# A nanobody against a HigA family antidote protein

The target was an addiction module antidote protein of the HigA family, from Betaproteobacteria.

Target sequence, possibly a single domain: MRHPGTILREDVLPALDISPAEFAVRMGVSPQSVTDLLLEKCALSPEMALHIAAFLKTSPESWLNMQADMDRWSAT

Starting nanobody, numbered sequentially along the chain: EVQLVESGGGLVQAGGSLRLSCAASGFTFSSEDMYWYRQAPGKEREWVAAISTNGITNYADSVKGRFTISRDNSKNTVYLQMNSLKPEDTAVYYCNVIIIRGKRSLREYWGQGTQVTVSS

A model of the two together, with the target as the first chain:
Amino acid sequence: MRHPGTILREDVLPALDISPAEFAVRMGVSPQSVTDLLLEKCALSPEMALHIAAFLKTSPESWLNMQADMDRWSAT
Amino acid sequence: EVQLVESGGGLVQAGGSLRLSCAASGFTFSSEDMYWYRQAPGKEREWVAAISTNGITNYADSVKGRFTISRDNSKNTVYLQMNSLKPEDTAVYYCNVIIIRGKRSLREYWGQGTQVTVSS
């Protein structure tokens, strides 16, 4: 039940050994988009999920499903 | 304690230049990305530029080719060289760092800002 931003911050970025600003450049998105997500100021958007999945070579659906589960839990 | 102190703002004519500085303390400067944001009256704070720990830079489209971010790790300072200034660049400019410290430890820090006013 972790926010997608927490998963990026605690698991993904440490495993890649890159900084948030470098991650943003490699994905071709603004650093603000990455930092807002890492700070959990926003939900994971479909566009950001596509960027993350393309960079990590993972399924966009897995990232979107994590956000959908978070939204469903919050709506209880 | 993390502190960020911006300086170098002022009043300048359109087409002019300013160089902003942000003195940082209270953390390992060379290990963190550094960011510049700005906020014009009545608008949301917007990202301007970023520089990674490895010196990789990125800029908002509105400032590309006019602004240059740089860092000097020996002085714990990040800079923003602003050239070809336009009235729409008028804003308070903020230095920003986000420090990740272990699991569930995330801290966002901002300076107090420095005013940049560009007259036509």
């Amino acid at each position: 039940m972790r926010h997608p931003g927490t998963i990026l911050r605690e698991d993904v970025l440490p495993a890649l050994d890159i900084s948030p600003a470098e991650f943003a450049v490699r994905m071709g998105v603004s650093p603000q988009s990455v930092t807002d997500l890492l700070l959990e100021k926003c939900a994971l958007s479909p566009e950001m999920a596509l960027h993350i999945a393309a960079f990590l070579k993972t399924s966009p659906e897995s990232w979107l499903n994590m956000q959908a589960d978070m939204d469903r839990w919050s709506a209880t | 304690e993390v502190q960020l102190v911006e300086s170098g703002g002022g009043l300048v004519q359109a087409g002019g230049s300013l160089r902003l500085s942000c003195a940082a303390s209270g953390f390992t400067f060379s290990s963190e990305d550094m960011y510049w944001y700005r906020q014009a009256p009545g608008k949301e704070r917007e990202w301007v530029a970023a520089i990674s720990t490895n010196g990789i830079t990125n800029y908002a489209d509105s400032v590309k080719g006019r602004f240059t971010i740089s860092r000097d790790n020996s002085k714990n300072t990040v800079y923003l060289q602003m050239n070809s200034l336009k009235p729409e660049d008028t804003a308070v400019y903020y230095c920003n760092v986000i420090i990740i410290r272990g699991k569930r430890s995330l801290r966002e820090y901002w300076g107090q800002g420095t005013q940049v006013t560009v007259s036509s």

All structures and effects on binding described here were predicted by computation, not measured.

## CDR1 and the neighbouring loops

The first step was Y35M, in the binder's CDR1, and the variant's predicted engagement with the target faded sharply. Y35 had rested against target A21, P31 and T35, small side chains well suited to a flat ring. With methionine, the model found no reliable binding arrangement, suggesting that a flexible hydrophobic chain could not stand in for the ring. The starting design was kept.

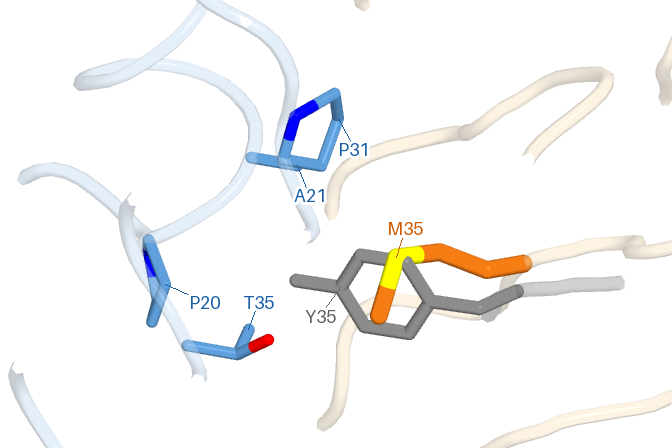
Y35M beside target P20, A21, P31 and T35, with the old side chain gray, the new one orange and target residues blue. In every panel, a dashed line is a polar contact in that particular model; the text follows the consensus of the predictions, so the two can differ.

For D33T, also in CDR1, the call was much weaker predicted binding. D33 had hydrogen-bonded to target S19 and the backbone of target A21, while also lying against A21. The threonine variant could not be placed with confidence, perhaps because one hydroxyl could not reproduce the carboxylate's bonds. D33 stayed.

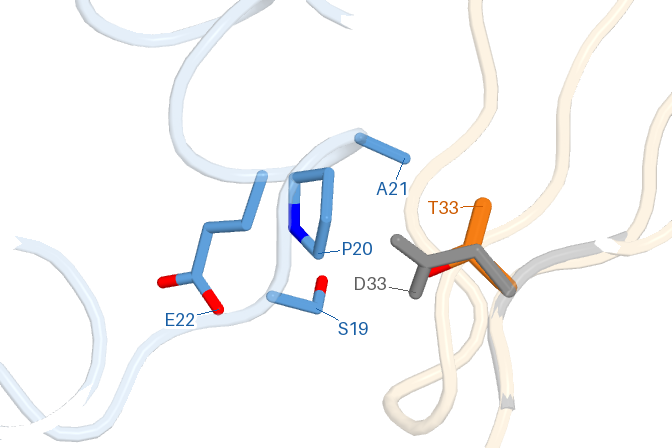
D33T laid onto the earlier pose, near target S19, P20, A21 and E22.

Per the model, T53V in CDR2 with E108Y in CDR3 probably lowered affinity a great deal. T53 had only grazed target S19, whereas E108 had lain against target L39 and formed a salt bridge with target K41. No dependable complex emerged, and both replacements were dropped. Losing the charge pair was a plausible cause, though this step did not separate the two changes.

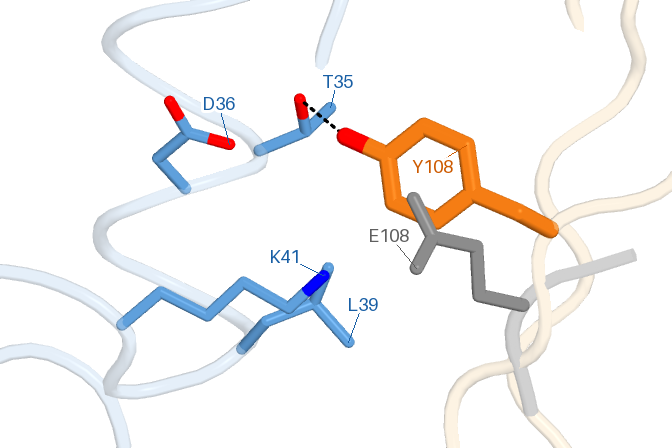
E108Y with target T35, D36, L39 and K41.

With Y35A and the CDR3 replacement R104Q, the modelled association seemed to deteriorate severely. Alanine removed the ring that had covered target A21, P31 and T35, while R104 had made no consistent contact. The binder's placement became uncertain, which fitted a need for the ring without excluding a role for R104Q. Neither was kept.

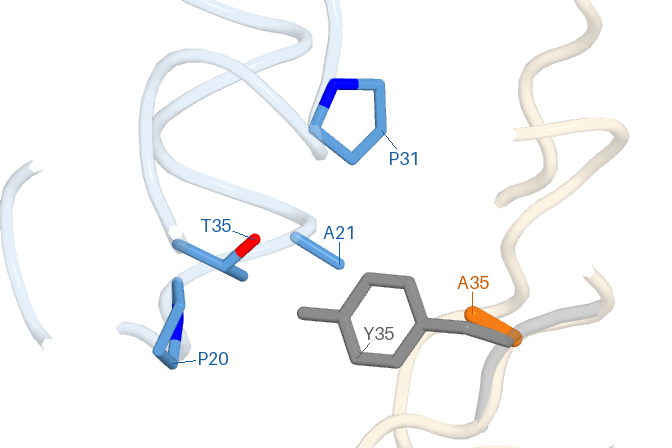
Y35A superimposed on the earlier pose, with target P20, A21, P31 and T35.

The binder bearing I56V in CDR2 and I100N in CDR3 was predicted to stick about as well as the best design so far. The shorter V56 still reached target V25 but no longer E22, and N100 merely brushed target R9, where isoleucine had packed. Binder L106 gained contact with target L38, possibly offsetting those losses. The pair was not adopted.

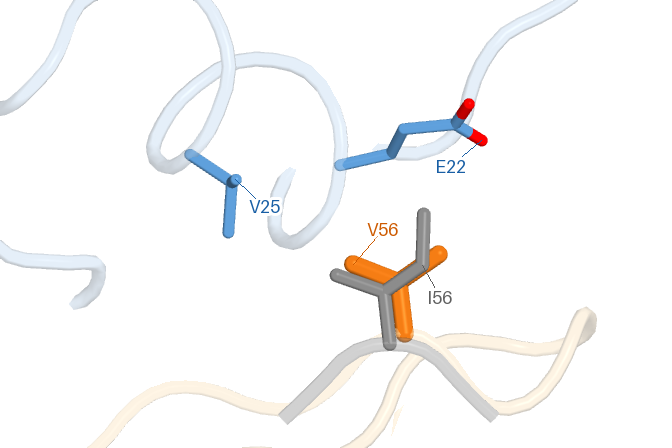
I56V beside target E22 and V25.

The effect of Y35E on computed binding was a large reduction. Glutamate offered a charge where the ring had met the mostly nonpolar surface of target A21, P31 and T35, and no convincing complex formed. Burying a charge is costly, but the feature shared with methionine and alanine was the missing ring. Tyrosine remained.

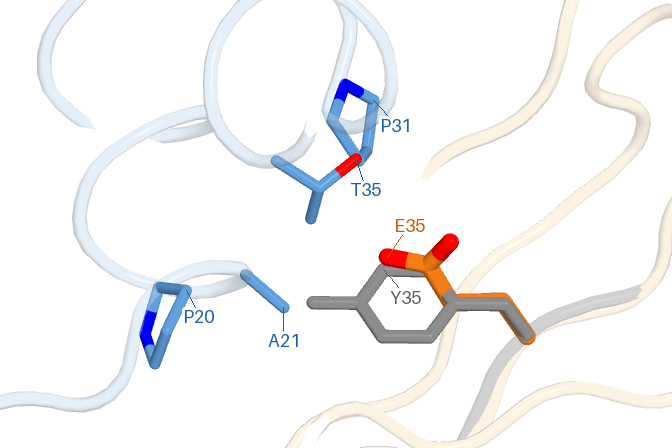
Y35E laid onto the earlier pose, with target P20, A21, P31 and T35.

With D33I and A50I together, predicted engagement fell steeply. Isoleucine's side chain could not make D33's hydrogen bonds to target S19 and A21. In CDR2, A50 had sat against target P31, where a bulkier residue might have crowded the interface. Either could explain why the model lost a clear placement, and both were discarded.

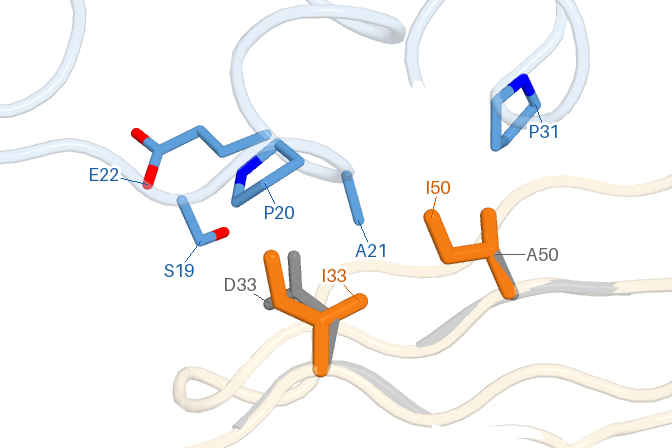
D33I and A50I overlaid on the earlier pose, with target S19, P20, A21, E22 and P31.

## Along CDR3 and CDR2

For E108L, the prediction was far worse binding. Leucine could in principle have preserved the packing on target L39, but not the salt bridge to target K41, and the variant had no trustworthy bound position. Together with the earlier tyrosine variant, this suggested that the negative charge mattered. E108 was retained.

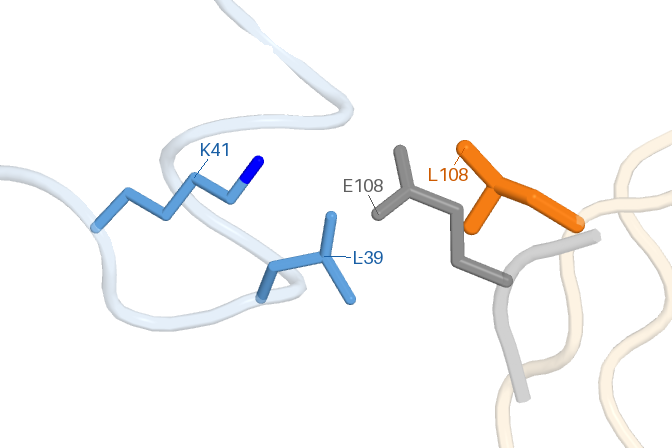
E108L next to target L39 and K41.

According to the model, I56P probably lowered affinity. I56 had leaned on target E22 and V25, while proline made no lasting contact, and a new contact between binder N58 and target P31 apparently did not compensate. Since the tolerated valine variant had kept V25, losing that hydrophobic contact may have mattered, as may proline's backbone constraint. I56 stayed.

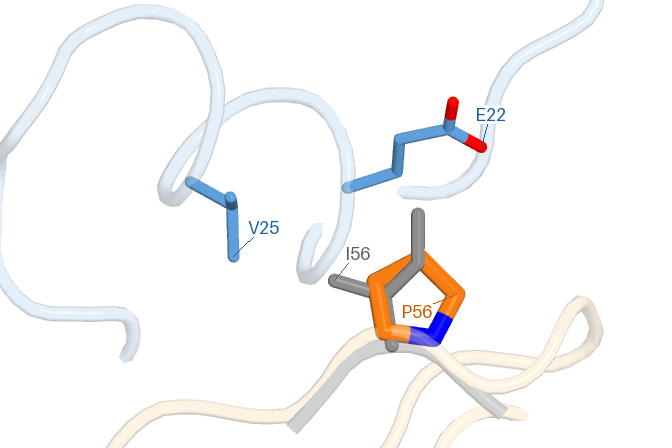
I56P with target E22 and V25.

With T53S, the predicted association seemed to hold. Removing the methyl group cost only a glancing touch on target S19, which presumably contributed little. The replacement was not taken forward.

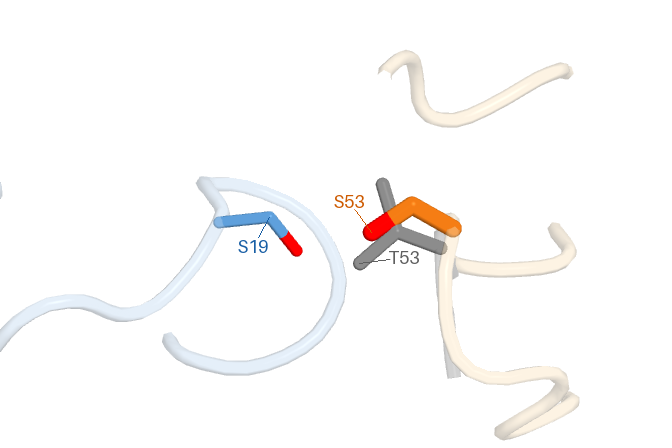
T53S near target S19.

The binder bearing K103H, in CDR3, was expected to stick about as well as the best design so far. Lysine had packed against target E10 without a salt bridge, and histidine only skimmed target R9 and E10. That packing therefore looked dispensable, and the starting design remained in place.

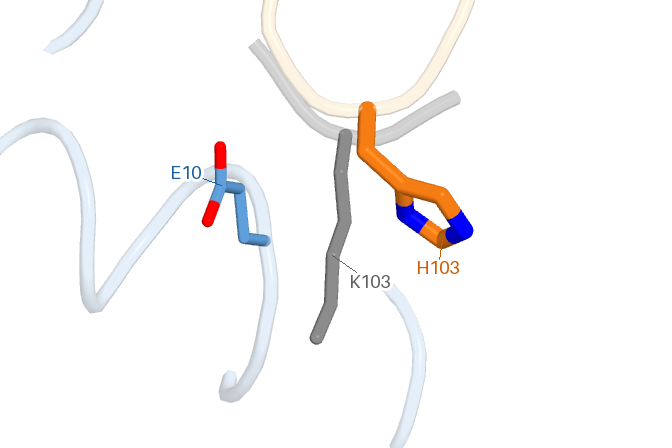
K103H beside target E10.

The joint effect of T57I in CDR2 and I98V in CDR3 on predicted binding was an improvement. T57 had lightly touched target V25, and I57 had no persistent partner. V98 kept isoleucine's contacts with target T35 and L39, a surface suited to a branched hydrophobic residue, while binder K103 lost its packing on target E10. These contacts did not explain the gain, and neither replacement could be credited alone. Both were carried forward in the new best design so far.

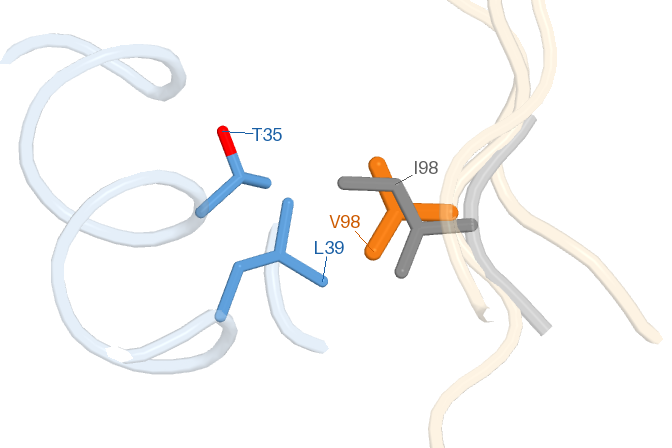
I98V against target T35 and L39.

## Facing target S19 to E22

The D33S variant's modelled engagement faded drastically relative to that new design. Serine is polar, but shorter than aspartate and uncharged, and the binder could no longer be positioned reliably. As with threonine, a hydroxyl seemed unable to replace the hydrogen bonds to target S19 and the A21 backbone. D33 was kept.

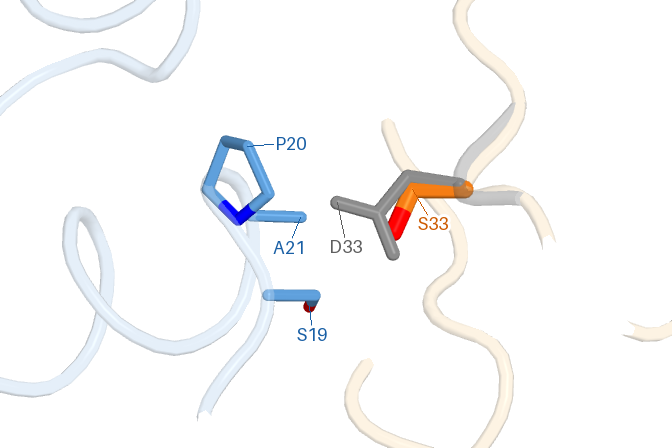
D33S laid onto the earlier pose, with target S19, P20 and A21.

For D33K with N54K in CDR2, the computed call was far worse binding. Lysine replaced the hydrogen-bond acceptor facing target S19 and A21 with a long, positive donor, while N54 had only brushed target E22. No credible complex resulted. This matched the other variants lacking D33, although the share due to N54K was unknown, and both were rejected.

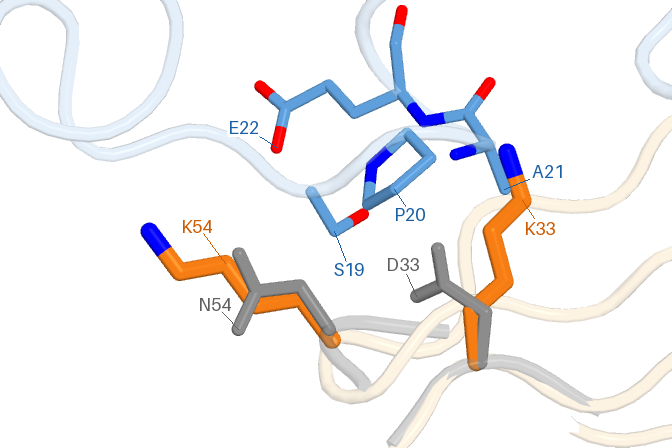
D33K and N54K superimposed on the earlier pose, with target S19, P20, A21 and E22.

## CDR3 near target R9 and L39

Per the model, R107G probably boosted affinity. In the best design so far, R107 had pressed against target R9, bringing two positive charges together. Glycine only grazed target L39, so relief of that repulsion was a plausible contributor. Binder E108 also gained packing on target K41, while coming near the like-charged target D36, and the binder's framework W47 lost contact with target S30. R107G was carried forward.

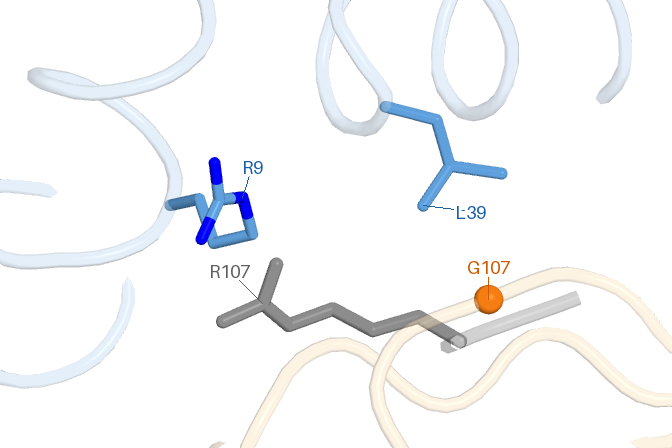
R107G with target R9 and L39.

With G107M, the predicted association seemed to deteriorate. Methionine lost glycine's light touch on target L39 and found no steady partner, while binder E108 lost both its packing on target K41 and its proximity to target D36. Because methionine is also neutral, charge removal was probably not the whole story. Glycine's small size or backbone freedom may have let E108 settle against K41. G107 stayed.

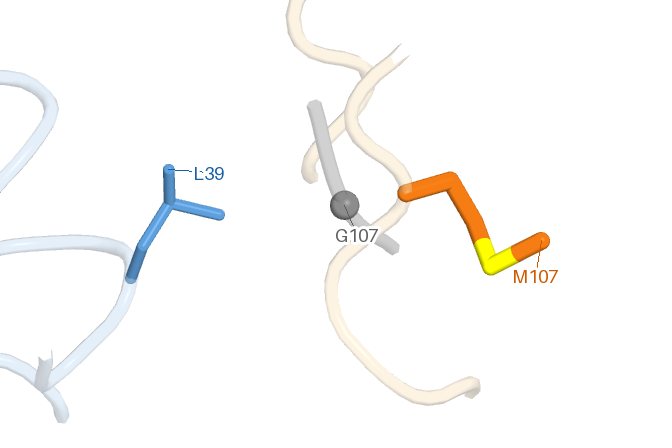
G107M near target L39.

The binder bearing I100Y and R101M was predicted to stick less well than the best design so far. I100 had by then packed against target R9, P20 and L38, and tyrosine kept R9 and P20 but lost L38. Binder position 101 had no regular contact before or after. Binder W47 regained target S30, while E108 again lost its packing on target K41 and its closeness to D36. The larger ring may have shifted CDR3, but the two replacements were not separated, and neither was kept.

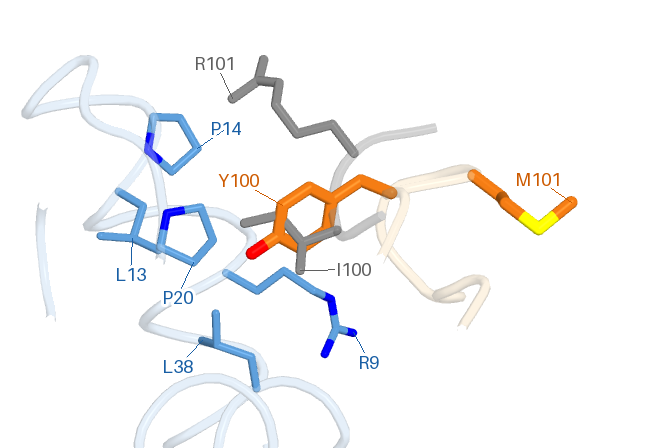
I100Y and R101M with target R9, L13, P14, P20 and L38.

## The whole interface

The best design overall carried T57I, I98V and R107G. It was predicted to bind far better than the start, with moderate confidence in its modelled interface.

Final sequence: EVQLVESGGGLVQAGGSLRLSCAASGFTFSSEDMYWYRQAPGKEREWVAAISTNGIINYADSVKGRFTISRDNSKNTVYLQMNSLKPEDTAVYYCNVVIIRGKRSLGEYWGQGTQVTVSS

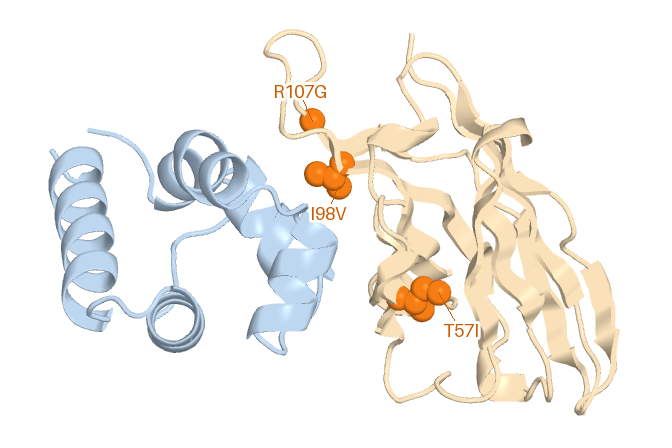
The final complex, with the target pale blue, the binder pale orange and the side chains that differ from the start as orange spheres.

The predictions favored a binder built around three residues: D33 to hydrogen-bond with target S19 and the A21 backbone, Y35 to lay a ring over target A21 and P31, and E108 to pair with target K41 beside L39. Every variant that replaced one of them fared far worse in the model.

Around these, the predictions favored branched hydrophobic side chains, with binder position 56 on target V25, 98 on target T35 and L39, and 100 near target R9, P20 and L38, although asparagine at 100 was tolerated in one pair. Binder positions 53 and 103 accepted the replacements tried, and glycine was preferred at 107. The choices to avoid were proline at 56, methionine or a positive charge facing target R9 at 107 and, above all, giving up the aspartate at 33, the aromatic ring at 35 or the negative charge at 108.